# Tuning a minibinder against a Copia-like domain

The target is a Retrotransposon Copia-like N-terminal domain-containing protein from Solanaceae. Its binding site is mostly helical, with hydrophobic side chains and histidines flanked by charged and polar residues.

Target sequence: MSNLSKLEFVALDVTGKNYLSWVLNAEIHLAAKGFDATITQGNEASSQDKAKTMIFIHHHLDEGLKIEYLTVKDSLELWTDLKERYDHLKATMLPTARYE

Starting minibinder, 93 residues: MKLLKKLSKKEIKKNEKLIEKAAKKLIKKELGKDVEELEIDWDSVVARQDDKNLEVMGLISFDGNAYWIMTIIDKKTGKIKEKAYINQLPKDN

Computed backbone of the complex, before any changes:
Amino acid sequence: MSNLSKLEFVALDVTGKNYLSWVLNAEIHLAAKGFDATITQGNEASSQDKAKTMIFIHHHLDEGLKIEYLTVKDSLELWTDLKERYDHLKATMLPTARYE
Amino acid sequence: MKLLKKLSKKEIKKNEKLIEKAAKKLIKKELGKDVEELEIDWDSVVARQDDKNLEVMGLISFDGNAYWIMTIIDKKTGKIKEKAYINQLPKDN
Repeated sequence: MSNLSKLEFVALDVTGKNYLSWVLNAEIHLAAKGFDATITQGNEASSQDKAKTMIFIHHHLDEGLKIEYLTVKDSLELWTDLKERYDHLKATMLPTARYE
Repeated sequence: MKLLKKLSKKEIKKNEKLIEKAAKKLIKKELGKDVEELEIDWDSVVARQDDKNLEVMGLISFDGNAYWIMTIIDKKTGKIKEKAYINQLPKDN
């Protein structure tokens, strides 16, 4: 049990090849930190919590992606922009065993 | 492709003085201010590195305002790189 809670996830690849795994792991980590509201539409999360979410997301982006998205100032906007960029690729880029 | 390795909290603690000095340099460079009382939210600080550079992000505050920052620090010289960022957080009510 404890080993599963320690599973690390890798930075989002610029191609998005690991996007589905990345997004599911990011949601789990953000929820565990109490930050799930910061990526939810219409949230009333504090600016500090949103900034901590921004830092978490950037920490798990490939360096080129991090630099590309530095000017995005809101955590939900950043989350949504990444989804719009990569969500359509998950069916073509992912092994069928991703959730296993 | 740039391969950066994450620092642990323990490794970040070993770099606290370097990070604090870099944050003050960033504030001076981007905002033109010499800050005497800089508060760093160390729990928020994350870092990644390669053999030459330390990339740091975190929350800081001074003069009653909060900011999130990103800076890349040359580990040998302590100088900050051109690609740096500071953004003031909106005030909550």

The binder lays its strands across the target's Ile55, His58, His59 and Leu70, and a loop reaches the target's Ser47. Every structure and binding outcome here comes from prediction, not from measurement. All mutations are in the binder, and each mutant is built from, and compared with, the best design so far.

## Mutant 1

Val46 rests on the target's Ile55 and His59, and Glu55 forms a salt bridge with its Lys66. Is mutating valine 46 to threonine and glutamate 55 to lysine expected to increase affinity?

No; a large decrease is expected. The binder docks differently, with Thr46 hydrogen bonding to the target's Glu84 and Lys55 pairing with its Glu77 and Asp81. Repulsion from the target's Lys66 may disfavor the original placement.

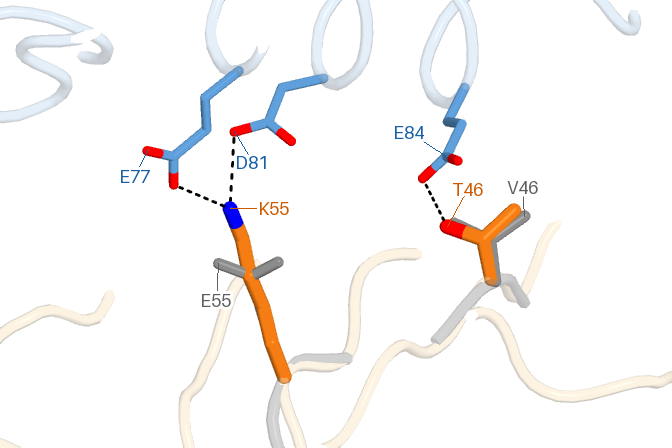
Valine 46 to threonine and glutamate 55 to lysine near target Glu77, Asp81 and Glu84, with the old binder laid onto the new pose (old side chains gray, new orange, target blue). The close-ups each come from a single predicted structure, whose polar contacts are dashed; some don't hold up in repeat predictions, and the text doesn't count them.

## Mutant 2

The binder's Lys6 touches the target's His59 and hydrogen bonds to its His60, while Glu55 pairs with target Lys66. Is lysine 6 to glycine, with glutamate 55 to leucine, expected to enhance or reduce affinity?

It is expected to reduce it sharply. Both new residues merely graze the target, and the binder's Met57 and Trp68 leave target Ile55. Losing the polar anchors probably unsettles the central packing.

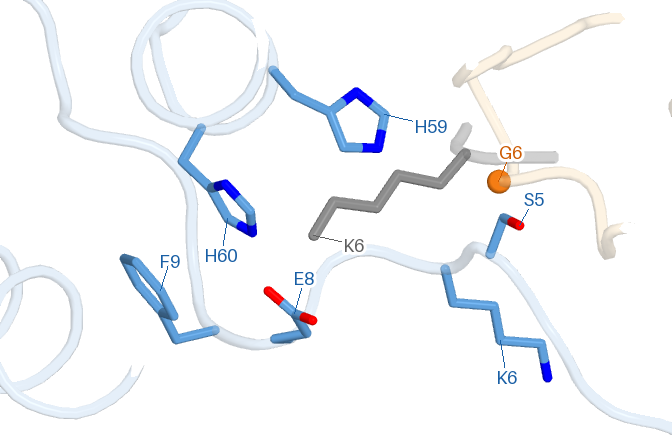
Lysine 6 to glycine near target Ser5, Lys6, His59 and His60.

## Mutant 3

Asp41 pairs with the target's Lys52, and Trp68 covers its Ile55 and Leu70. Would aspartate 41 to lysine and tryptophan 68 to serine strengthen the binder's grip?

No, the predicted grip is far weaker, and no reliable pose emerges. Charge repulsion, the loss of a broad hydrophobic ring, or both could be responsible.

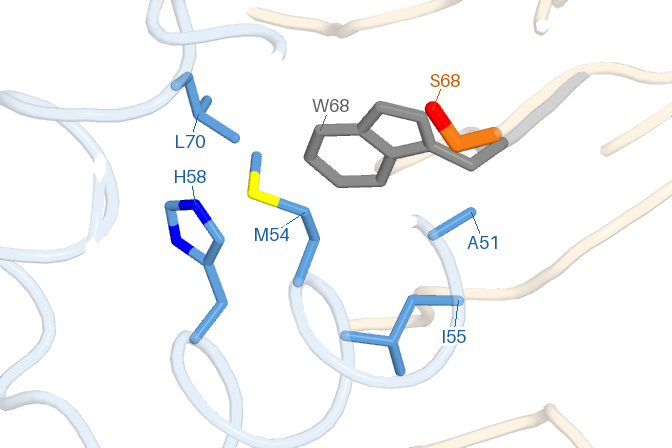
Tryptophan 68 to serine, overlaid on the earlier pose, near target Ile55 and Leu70.

## Mutant 4

The binder's Lys6 and Glu55 hold the target's His60 and Lys66, respectively. What happens to binding with lysine 6 to glutamate and glutamate 55 to alanine?

Predicted binding deteriorates greatly. Glu6 hydrogen bonds to target His59 instead of His60, and Ala55 makes no lasting contact. The new bond apparently cannot replace the lost interactions.

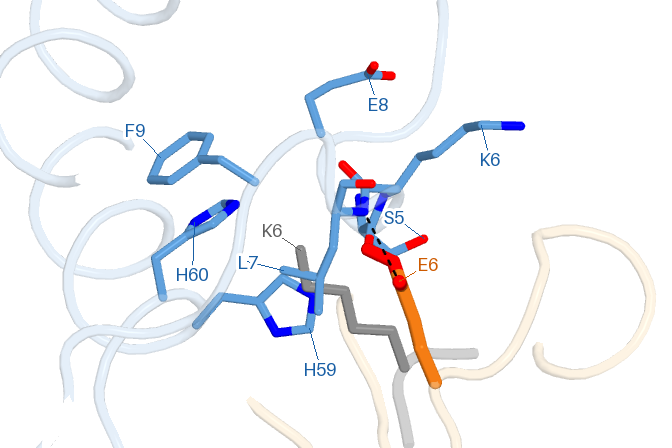
Lysine 6 to glutamate near target His59 and His60.

## Mutant 5

Arg48 bonds to the target's backbone at His59 and Leu61 and pairs with its Glu63. Leu59 lies against target Lys52 and Ile55. Do arginine 48 to tyrosine and leucine 59 to histidine compromise binding?

Yes, severely, according to the prediction, which leaves the pose uncertain. A rigid ring may fit poorly at position 48, and polar histidine may be a poor partner for target Ile55.

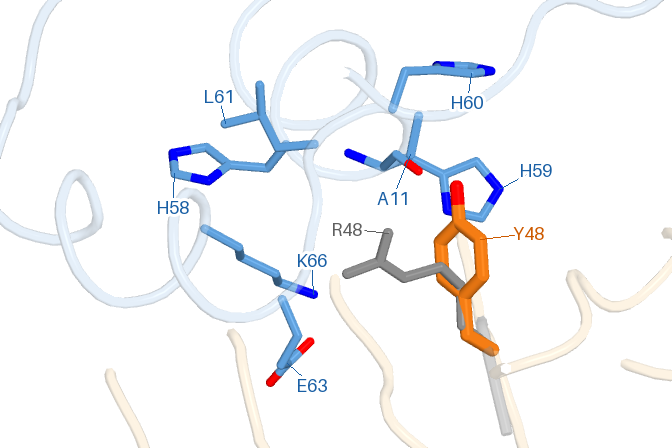
Arginine 48 to tyrosine, overlaid on the earlier pose, near target His59, Leu61 and Glu63.

## Mutant 6

The binder's Lys6 bonds to target His60, while Ile72 only brushes target Glu63. Are lysine 6 to isoleucine and isoleucine 72 to leucine expected to increase affinity?

No; a large decrease is expected. Ile6 still touches target His59, but the binder's Arg48 and Met57 stop packing there, and Leu72 has no stable contact. The hydrogen bond that isoleucine cannot make may matter.

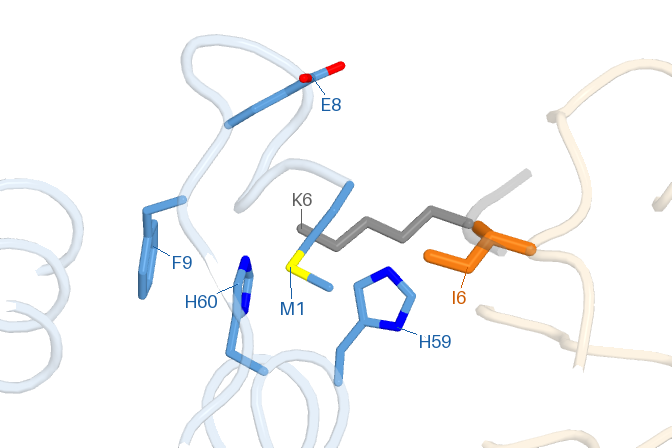
Lysine 6 to isoleucine near target His59 and His60.

## Mutant 7

Ser44 grazes the target's Ile55, while Asp92 nestles against its Ser46 and hydrogen bonds to its Ser47. Is serine 44 to glycine, with aspartate 92 to glutamate, expected to enhance or reduce affinity?

A steep reduction is expected, with no dependable pose. Glycine may loosen its loop, and glutamate may be too long for aspartate's hydrogen bonds.

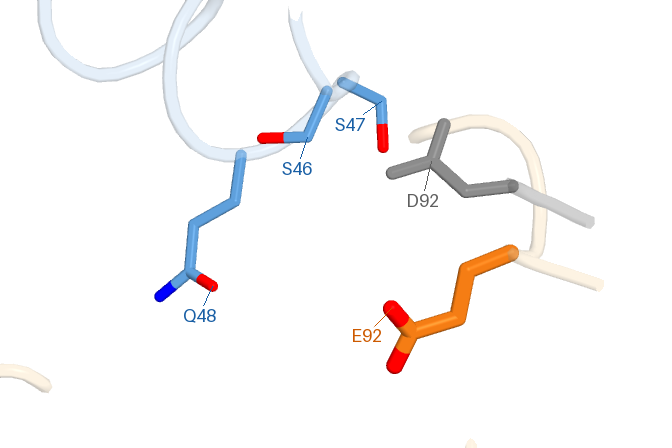
Aspartate 92 to glutamate, overlaid on the earlier pose, near target Ser46 and Ser47.

## Mutant 8

Leu4 touches the target's Glu63. Arg48 pairs with that glutamate but also sits near the target's positive Lys66. Would leucine 4 to aspartate and arginine 48 to glutamine strengthen the grip?

Yes, predicted binding strengthens, and both mutations carry forward. Gln48 hydrogen bonds to target His59 and Glu63, while Asp4 makes no steady contact. The binder's Leu3 now reaches target Glu63, and Trp68 reaches target His58. Glutamine may preserve polar bonding without the repulsion, though either mutation could contribute.

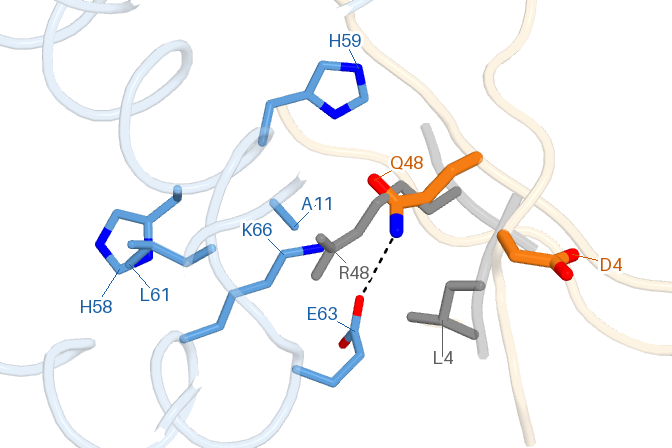
Leucine 4 to aspartate and arginine 48 to glutamine near target His59, Glu63 and Lys66.

## Mutant 9

Val46 and Leu59 both press on the target's Ile55. What happens to binding with valine 46 to serine and leucine 59 to histidine?

It is predicted to deteriorate badly, and the pose is unresolved. Polar side chains probably cover this hydrophobic patch poorly.

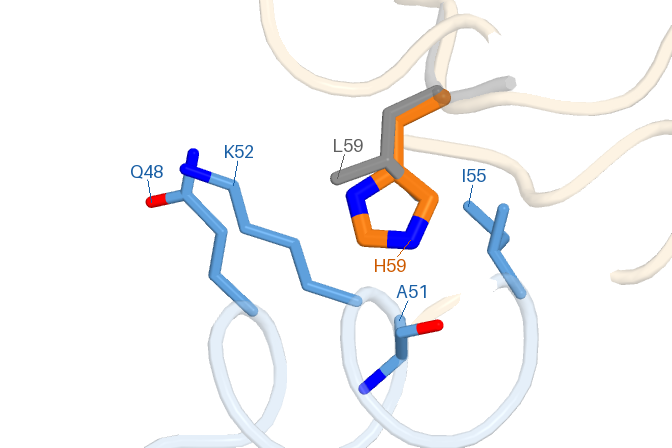
Leucine 59 to histidine, overlaid on the earlier pose, near target Lys52 and Ile55.

## Mutant 10

Glu55 pairs with target Lys66, and Asp92 bonds to target Ser47. Do glutamate 55 to histidine and aspartate 92 to asparagine compromise binding?

Yes, modelled binding suffers greatly. The binder shifts, His55 meets target Met1, Asn92 has no steady partner, and the binder's Lys6 leaves the target's histidines. Removing both acidic anchors may let the binder slide.

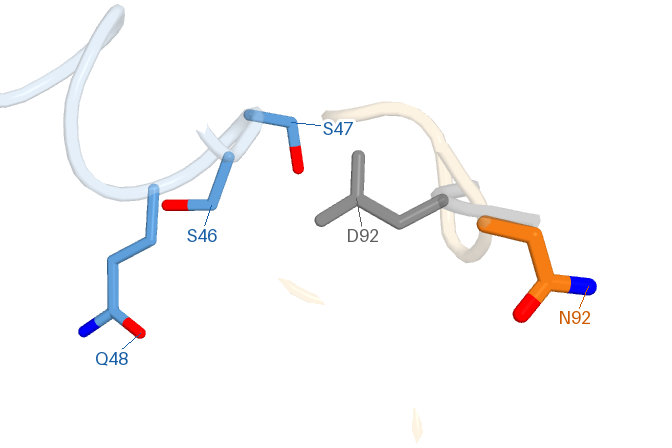
Aspartate 92 to asparagine near target Ser46, Ser47 and Gln48.

## Mutant 11

Asp41 now only skims the target's Gln48 and Lys52, while Val46 rests on its Ile55 and His59. Are aspartate 41 to isoleucine and valine 46 to threonine expected to increase affinity?

No; a large decrease is expected. Ile41 grazes target Gln48, and Thr46 keeps only target His59. These modest contact changes do not explain so large a drop.

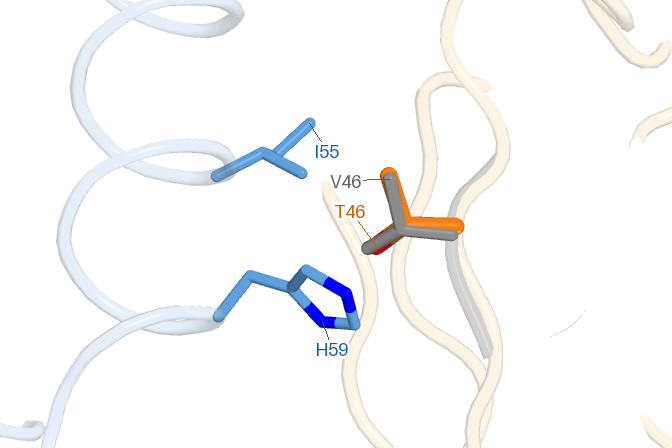
Valine 46 to threonine near target Ile55 and His59.

## Mutant 12

The binder's Lys6 now pairs with target Glu8 besides contacting His59 and His60, and Asp92 holds target Ser47. Is lysine 6 to threonine, with aspartate 92 to leucine, expected to enhance or reduce affinity?

It is expected to reduce it greatly. Thr6 touches target Leu7 instead, and Leu92 scarcely reaches target Ser47. Threonine probably lacks the necessary reach, and leucine's side chain cannot hydrogen bond.

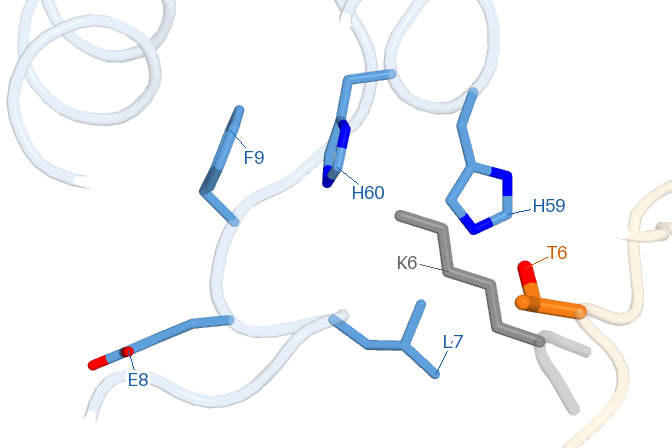
Lysine 6 to threonine near target Leu7, Glu8, His59 and His60.

## Mutant 13

Gln48 bonds to target His59 and Glu63, while Ile73 has no regular target contact. Would glutamine 48 to tyrosine and isoleucine 73 to valine strengthen the grip?

No, the computed grip is much weaker, with no trustworthy pose. Tyrosine again seems ill suited to this polar spot, although valine could also disturb the binder's fold.

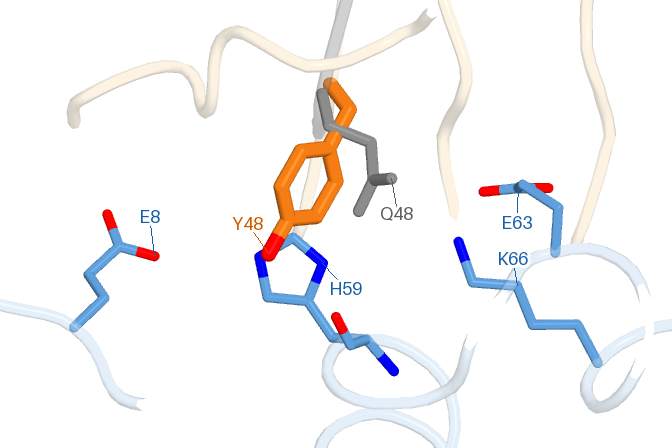
Glutamine 48 to tyrosine, overlaid on the earlier pose, near target His59 and Glu63.

## Mutant 14

Leu3 lies against target Glu63, and Lys83 against target Ile67. What happens to binding with leucine 3 to phenylalanine and lysine 83 to arginine?

Predicted binding improves, and both mutations are kept. Phe3 stays against target Glu63, and Arg83 forms a salt bridge with it despite nearby target Lys66. The binder's Leu59 and Met70 gain packing, while Gln48 loses its bond to target His59. The salt bridge plausibly helps, but its effect cannot be separated from phenylalanine's.

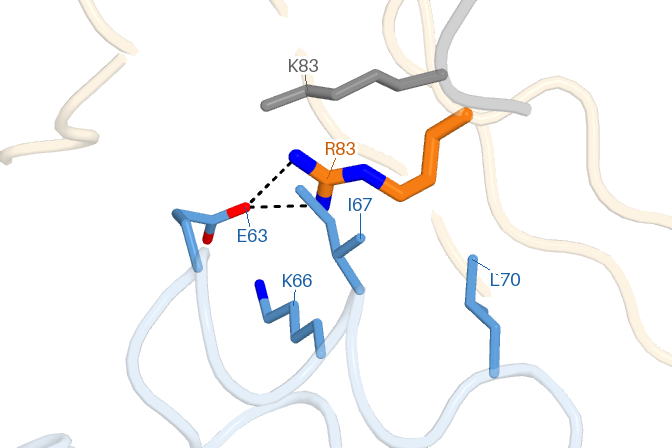
Lysine 83 to arginine near target Glu63, Lys66 and Ile67.

## Mutant 15

Phe3 touches target Glu63, and Leu89 sits on target Ser47 and Ala51. Do phenylalanine 3 to tryptophan and leucine 89 to asparagine compromise binding?

No, predicted binding roughly matches that of the best design so far, which stays in place. Trp3 adds a hydrogen bond to target Glu63 as Gln48 loses its own, and Asn89 only brushes leucine's former partners. Gains and losses may cancel.

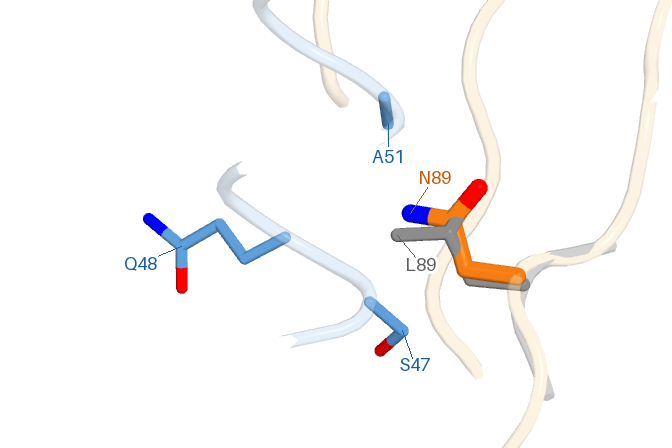
Leucine 89 to asparagine near target Ser47 and Ala51.

## Mutant 16

Gly58 lightly contacts target Ile55, and Leu89 covers target Ser47 and Ala51. Are glycine 58 to phenylalanine and leucine 89 to alanine expected to increase affinity?

No; a large decrease is expected, without a convincing pose. Since the previous mutant tolerates lighter contact at position 89, crowding by phenylalanine is the likelier cause, though unproven.

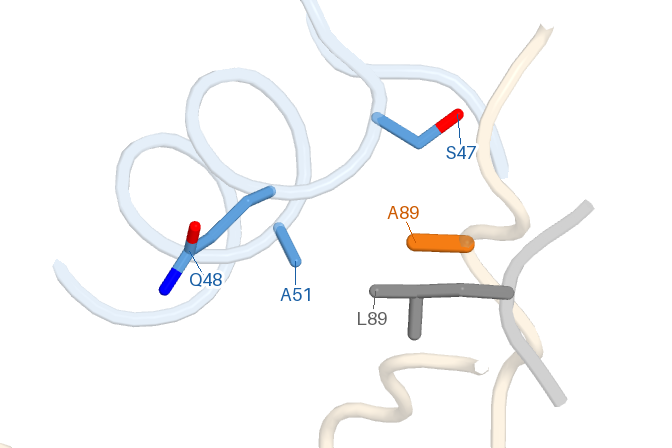
Leucine 89 to alanine, overlaid on the earlier pose, near target Ser47 and Ala51.

## Mutant 17

Glu55 still pairs with target Lys66, and Asp92 still bonds to target Ser47. Is glutamate 55 to leucine, with aspartate 92 to asparagine, expected to enhance or reduce affinity?

A large reduction is expected. Leu55 touches target Lys66 and Asn92 touches target Ser46, but the salt bridge and hydrogen bonds vanish, as does Asp41's pairing with target Lys52. Packing alone seems a poor substitute.

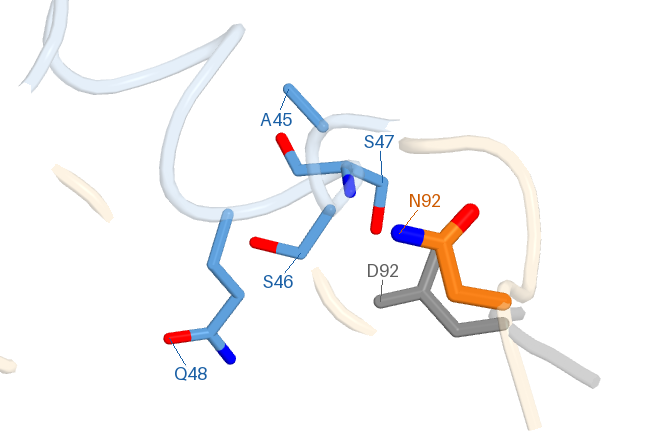
Aspartate 92 to asparagine near target Ala45, Ser46 and Ser47.

## What this target wants

The best design overall is mutant 14, predicted to bind far better than the start. It carries leucine 3 to phenylalanine, leucine 4 to aspartate, arginine 48 to glutamine and lysine 83 to arginine.

Final sequence: MKFDKKLSKKEIKKNEKLIEKAAKKLIKKELGKDVEELEIDWDSVVAQQDDKNLEVMGLISFDGNAYWIMTIIDKKTGKIKERAYINQLPKDN

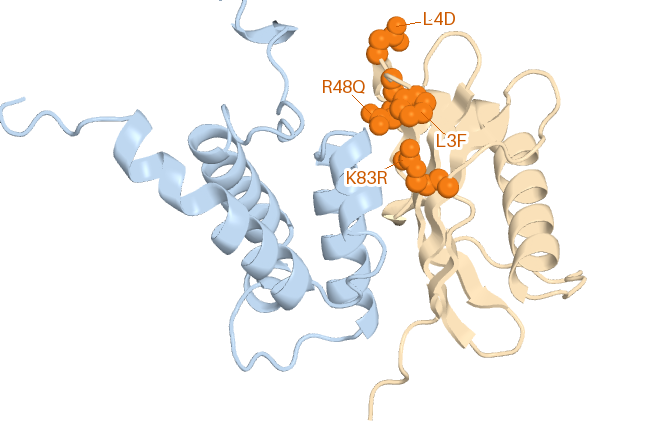
The final complex, with the target pale blue, the binder pale orange and side chains that differ from the start as orange spheres.

The predictions favor a hydrophobic center, with the binder's Val46, Met57, Leu59, Trp68 and Met70 covering the target's Ile55, His58, His59 and Leu70. Around it they favor matched polar partners: Lys6 for target His60, Asp41 for target Lys52, Glu55 for target Lys66 and Asp92 for target Ser47. Beside target Glu63, they favor an aromatic residue at binder position 3, glutamine at 48 and arginine at 83.

Because the mutations come in pairs, each preference remains an inference. With that caution, the predictions argue against polar substitutions in the center, bulky rings at binder positions 48 and 58, and giving up the binder's charged anchors at 6, 41, 55 and 92.